# Redesigning a nanobody against a YhcH/YjgK/YiaL family protein

The target was a bacterial YhcH/YjgK/YiaL family protein: MILDSLENGSRYFPARSAMRAGLDFINKARAENPPDGRYDLDGENLYAIIQSYATAPVAEKLPESHRKYADIQSLLSGEEAIGWHPVEKLEVDTPYSEEKDIMFYRNAHGETLLLLVPGLFAVFYPHDAHKPGCSIDAPRDVRKIVVKVACP

The starting nanobody, numbered sequentially along its chain: QVQLVESGGGSVQAGGSLRLSCAASGRTVSKLTMAWFRQAPGKERENVAVIRRRSDYAYYAESVKGRFTISRDNAKNTVYLQMNSLKPEDTAVYYCAALKHIVNDERDEYWYDYWGQGTQVTVSS

Backbone model:
Amino acid sequence: MILDSLENGSRYFPARSAMRAGLDFINKARAENPPDGRYDLDGENLYAIIQSYATAPVAEKLPESHRKYADIQSLLSGEEAIGWHPVEKLEVDTPYSEEKDIMFYRNAHGETLLLLVPGLFAVFYPHDAHKPGCSIDAPRDVRKIVVKVACP
Amino acid sequence: QVQLVESGGGSVQAGGSLRLSCAASGRTVSKLTMAWFRQAPGKERENVAVIRRRSDYAYYAESVKGRFTISRDNAKNTVYLQMNSLKPEDTAVYYCAALKHIVNDERDEYWYDYWGQGTQVTVSS
Repeated sequence: MILDSLENGSRYFPARSAMRAGLDFINKARAENPPDGRYDLDGENLYAIIQSYATAPVAEKLPESHRKYADIQSLLSGEEAIGWHPVEKLEVDTPYSEEKDIMFYRNAHGETLLLLVPGLFAVFYPHDAHKPGCSIDAPRDVRKIVVKVACP
Repeated sequence: QVQLVESGGGSVQAGGSLRLSCAASGRTVSKLTMAWFRQAPGKERENVAVIRRRSDYAYYAESVKGRFTISRDNAKNTVYLQMNSLKPEDTAVYYCAALKHIVNDERDEYWYDYWGQGTQVTVSS
């Protein structure tokens, strides 16, 4: 799991990597404010989804993980908390869906809440359970970019 | 496990109203995020409204905001779509759908596991 300022993105990934291309798209989107939808950056190997939603209470959400993709998440507007926990100690709530590339876990003690605001980015690998879209104090409208980076 | 049955569709003149019903079985509607989708002939299916599990929080597509209302009746285990000020462009098959979790993009049909068979709504000018 990574959480840092977009200004520090080059510290983590080589200039020609898929992760760097994902961060470059995020910075472009911050400047251009494109509409919600899917953006193919390199077919199924690298794509982004821009989506709008309202945050929900932390207690109403479950941690999730992916197997085929790592996530780069950044907000264009609003604020949210993202719960984080390593998957190895979590109990399964909903088994892995091959079709949706998602698995859900039961809530557990030791969850870390990450604050995401515009200008930050977070990276969640398959071993990172994350609970995105959580309210900090009240439901808020957010616009989020999720970049999906294919795992080898 | 969860079964959904829509009713209340039909034909109505522009400016009229209809109320769609979605009766659920197998799970309490308060524990489901429920949504209405619609598909007009030759178009892709689109989200119309969402009501979150364990909540009165609702989302509406821009094209129906102010005219449509989604609601839940826990006693009847039923979700409703009240459609007012109907327009010819509202003509479509309307589908009820359900999801056990809260996901961020509740408007995306991709996440919905349970679907009704649909009910036709026809709005004539």

Every structure and binding outcome here comes from computation, not measurement.

1. With Ile102→Ser in the binder's CDR3 loop, predicted affinity stayed about where it was. Isoleucine had rested against target Ala56, Glu60 and Lys61, with a backbone hydrogen bond to Lys61. Serine reached only Lys61, but still hydrogen-bonded to it. Nearby, binder Arg53 gained a hydrogen bond to the Glu60 backbone while binder Arg54 stopped leaning on that residue. Such trades may have offset the smaller side chain. The starting design remained the parent, the best design so far and the base for the next step.

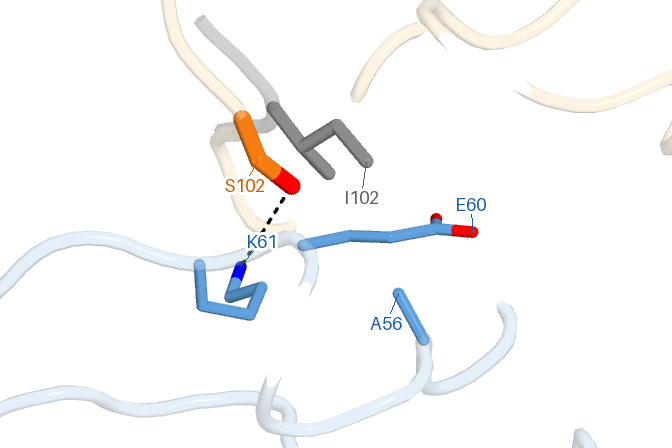
Ile102→Ser beside target Ala56, Glu60 and Lys61, with the old side chain in gray, the new one in orange and target residues in blue. Each close-up shows one of several predicted models, with close polar atoms joined by dashes; the text goes by what most predictions agree on, which may be fewer bonds.

2. The modelled interaction of the Ile102→Arg variant lost strength against the parent. Arginine kept the contact with target Ala56 and formed a salt bridge with Glu60, but lost hold of Lys61. In CDR2, binder Arg52 also lost its hydrogen bonds to the backbone of target Ala54 and Thr55. The new charge pair apparently did not repay the disruption around it.

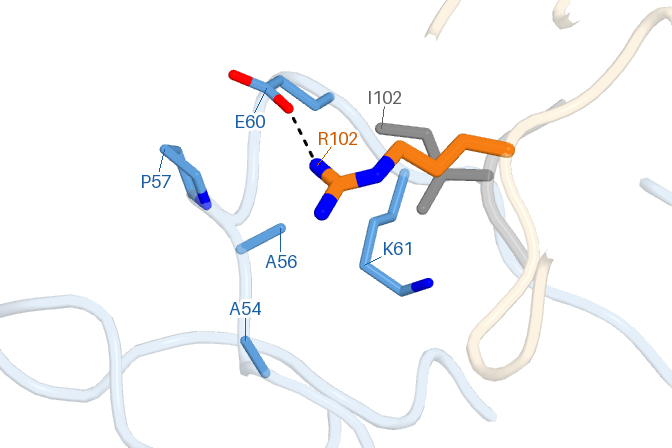
Ile102→Arg with target Ala54, Ala56, Pro57, Glu60 and Lys61.

3. In terms of predicted binding, Ile102→Glu was a large setback from the parent. No reliable bound arrangement emerged, so no new contacts could be read. Repulsion from target Glu60 is a plausible cause, although arginine's result suggests that this spot suits neither charge.

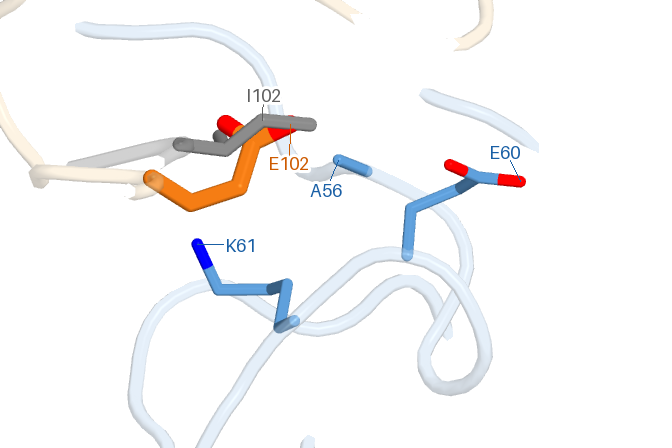
Ile102→Glu with target Ala56, Glu60 and Lys61.

4. Under Ile102→Leu, the binder's computed affinity barely moved. Leucine lay against target Glu60 and Lys61, without isoleucine's Ala56 contact or backbone hydrogen bond. Taken with serine, this suggested that being uncharged mattered more here than exact shape. The parent kept its isoleucine.

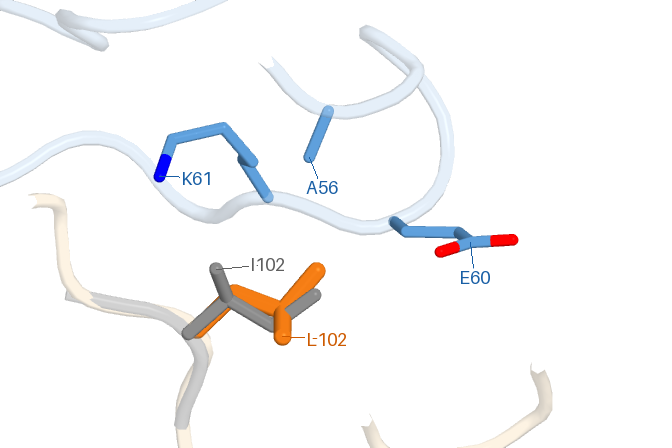
Ile102→Leu with target Ala56, Glu60 and Lys61.

5. Modelling suggested that, upon Tyr110→Phe in CDR3, the binder gained affinity. Tyrosine had lain against target Lys100 and hydrogen-bonded to the backbone of Glu99 and Lys100, and its own backbone had bonded to Lys100. Phenylalanine, which lacks the hydroxyl, kept only the packing. Lost bonds do not explain a gain, but perhaps a plain ring suited lysine's hydrocarbon stem and avoided the cost of stripping water from a hydroxyl. This variant became the parent.

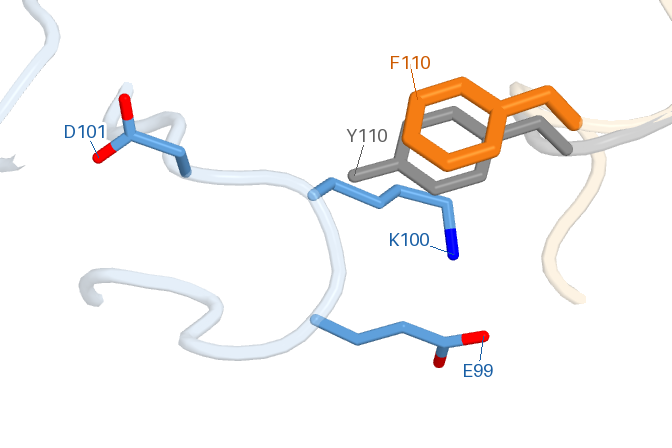
Tyr110→Phe with target Glu99, Lys100 and Asp101.

6. Given Phe110→Pro, predicted binding dropped. Proline made a backbone hydrogen bond to target Lys100, and binder Tyr57 picked up one to target Asp141, but the ring's contact with Lys100 was gone. That surface was probably worth more than the added bonds, and proline may also have constrained the loop. Phe110 stayed.

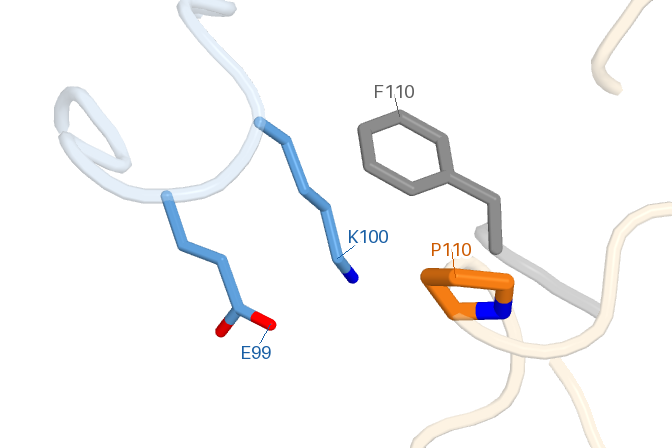
Phe110→Pro with target Glu99 and Lys100.

7. With Ile102→Leu, now on the Phe110 parent, expected affinity was essentially unchanged. Isoleucine had touched target Ala56 and Glu60 and bonded to Lys61 through its backbone, whereas leucine again settled against Glu60 and Lys61. The two isomers looked interchangeable in both backgrounds, and isoleucine was retained.

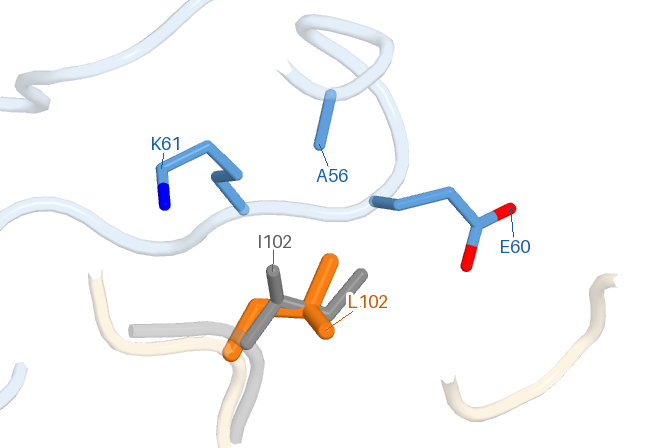
Ile102→Leu on the Phe110 parent, with target Ala56, Glu60 and Lys61.

8. The Val103→Tyr variant, also altered in CDR3, kept roughly the parent's predicted strength. Valine had only grazed target Lys61 and Phe104, while tyrosine reached the target's Ile102 and Phe104. Binder Tyr59 gained a hydrogen bond to the target Ala54 backbone, but binder Asn104 lost its bond to Lys61, and binder Arg107 its bond to the Ser52 backbone. The large ring seemed to buy hydrophobic contact at its neighbours' expense, and it was not kept.

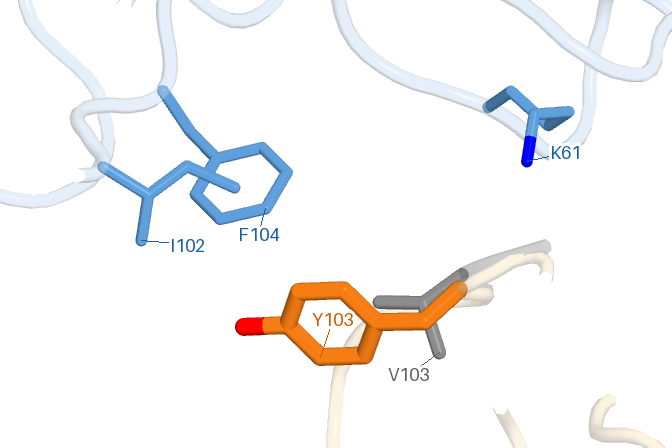
Val103→Tyr with target Lys61, Ile102 and Phe104.

9. For modelled binding, Asp113→Tyr near the end of CDR3 was neither a gain nor a loss. Aspartate's salt bridge with target Lys100 gave way to a ring contact with target Thr94. Binder Asp108 took over the pairing with Lys100, which may explain why removing the charge was tolerated. Binder His101 meanwhile exchanged its hydrogen bond to Thr94 for contact with target Leu62. The parent was unchanged.

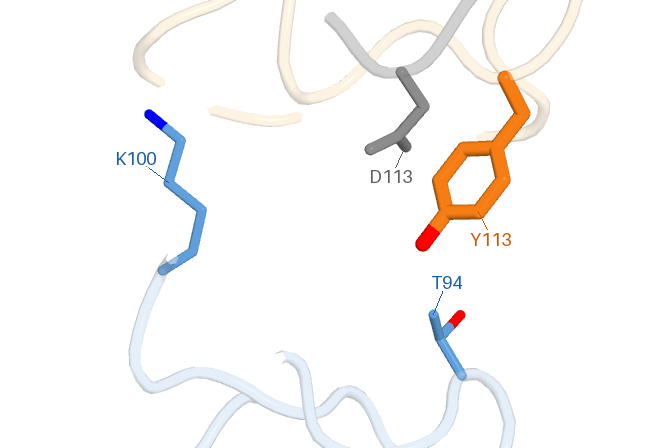
Asp113→Tyr with target Thr94 and Lys100.

10. Under Asn104→Trp in CDR3, predicted affinity moved sharply downward. Asparagine had sat against target Tyr53 and hydrogen-bonded to Lys61. Tryptophan gave up both and lay instead on the target's Ile49, Gln51 and Val146. It was probably too bulky for the original niche, and the hydrophobic surface it found did not appear to compensate.

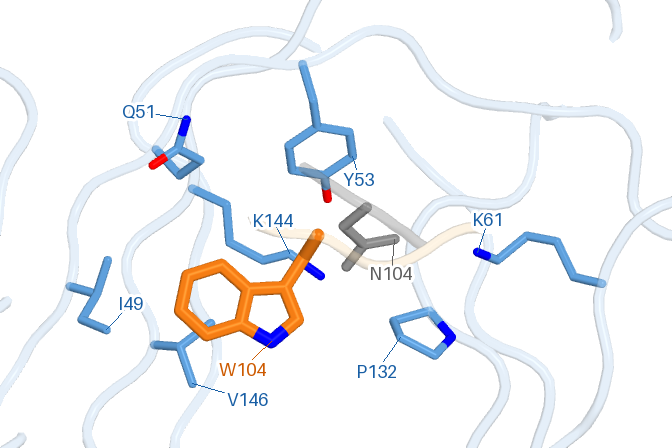
Asn104→Trp with target Ile49, Gln51, Tyr53, Lys61 and Val146.

11. Modelling indicated that the binder retained its affinity upon Asp113→Glu. Despite carrying the same charge, the longer glutamate lost the salt bridge to target Lys100 and found no lasting partner. As with tyrosine, binder Asp108 paired with Lys100 instead, and binder His101 shifted from target Thr94 to Leu62. The bridge from position 113 thus looked replaceable, though aspartate stayed in the parent.

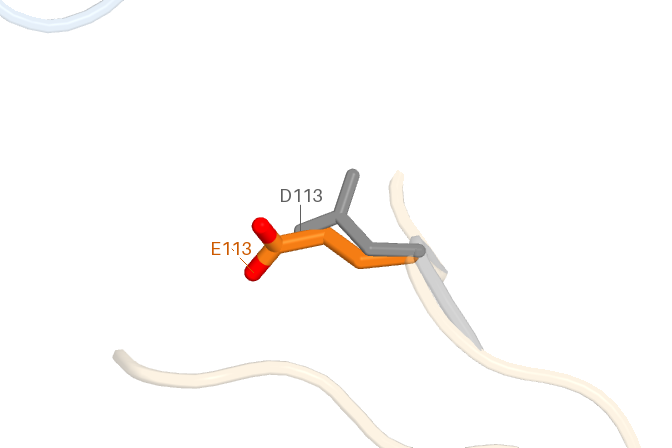
Asp113→Glu, with the old binder laid onto the new pose and no target residue close enough to be drawn.

12. Computed binding fell with Phe110→Leu. Where phenylalanine had rested on target Lys100, leucine only brushed Glu99 and Lys100. Hydrophobicity alone was apparently not enough. Together with proline, this pointed to a need for the reach and flat face of an aromatic ring, and Phe110 was kept.

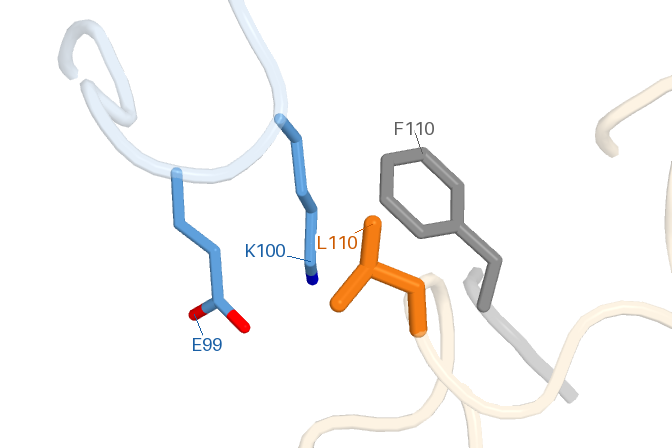
Phe110→Leu with target Glu99 and Lys100.

13. With Asn104→Thr, the binder's predicted affinity rose. Threonine let go of the hydrogen bond to target Lys61 and made one to Gln51, while keeping the Tyr53 contact and adding one with Pro132. The neighbouring binder Asp105 also gained a hydrogen bond to Gln51. A compact side chain offering both a hydroxyl and a methyl seemed to suit this partly polar niche, where tryptophan had not fitted. The substitution was carried forward.

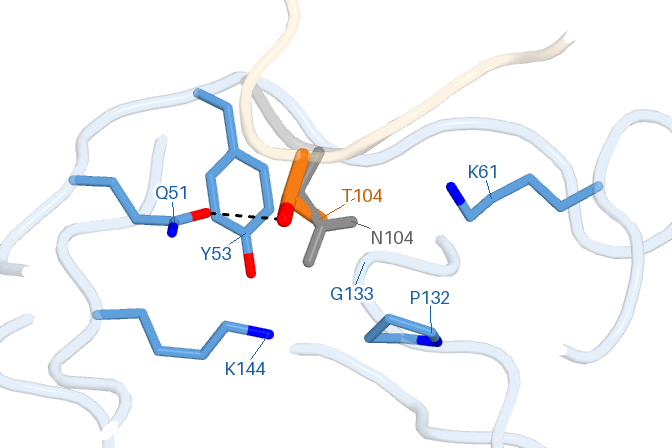
Asn104→Thr with target Gln51, Tyr53, Lys61 and Pro132.

14. The modelled interaction of the Tyr57→Trp variant, changed in CDR2, was about as strong as the parent's. Both rings lay against target Ala54, and the larger one found no additional partner. An alanine presumably offers little surface for extra bulk to cover. Tyrosine remained.

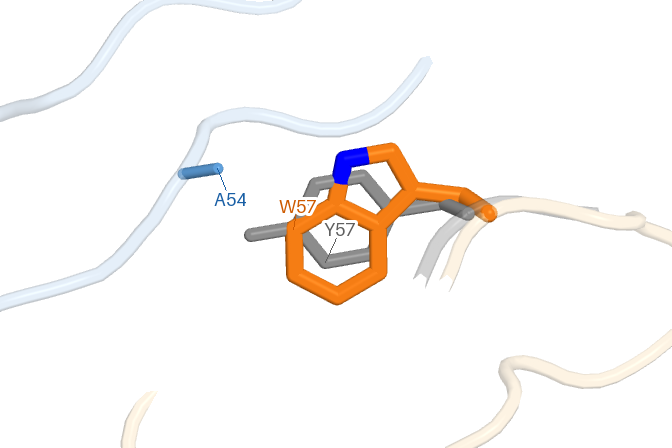
Tyr57→Trp with target Ala54.

15. In terms of predicted binding, Val103→Ile was an improvement over the parent. Valine's glancing contacts with target Lys61 and Phe104 gave way to firm packing against Phe104, and binder Phe110 gained a backbone hydrogen bond to target Lys100. One extra carbon seemed enough to close the gap, without the loss of neighbouring bonds seen with tyrosine on an earlier parent. The substitution was kept.

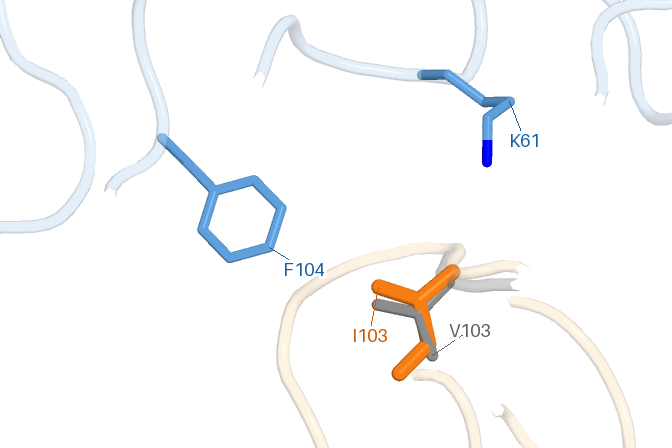
Val103→Ile with target Lys61 and Phe104.

The best design combined Tyr110→Phe, Asn104→Thr and Val103→Ile. It had a confidently modelled interface and was predicted to bind far better than the starting nanobody.

Its sequence was: QVQLVESGGGSVQAGGSLRLSCAASGRTVSKLTMAWFRQAPGKERENVAVIRRRSDYAYYAESVKGRFTISRDNAKNTVYLQMNSLKPEDTAVYYCAALKHIITDERDEFWYDYWGQGTQVTVSS

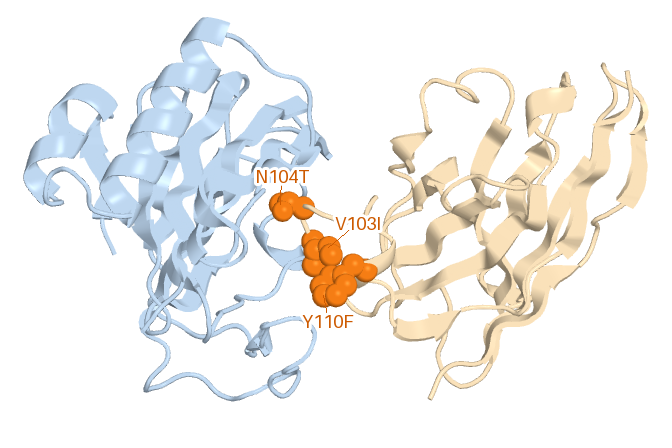
The whole final complex, with the target in pale blue, the binder in pale orange and the side chains that differ from the start as orange spheres.

Against this target, the predictions favoured an interface carried mainly by CDR3, with closely fitting side chains. Binder position 110 did best with a plain aromatic ring against target Lys100. Position 104 favoured a small polar residue, threonine, that could hydrogen-bond to Gln51 while touching Tyr53 and Pro132. Position 103 favoured a medium-sized aliphatic residue, isoleucine, against target Phe104. Position 102, beside target Glu60 and Lys61, accepted each uncharged residue tried.

Other binder contacts in the final model were never varied, so their worth remained untested. Arg52 bonded to the backbone of target Ala54 and Thr55, His101 engaged target Thr94 and Phe104, Asp105 bonded to Gln51, and Trp111 held target Lys100 and Ile102.

The predictions argued against either charge at binder position 102, especially glutamate, against tryptophan's bulk at 104, and against replacing the ring at 110 with leucine or proline. Larger rings at 57 and 103 brought no predicted benefit, and neither did the replacements for Asp113. A new salt bridge or hydrogen bond was not enough in itself, and was best judged alongside the contacts lost around it.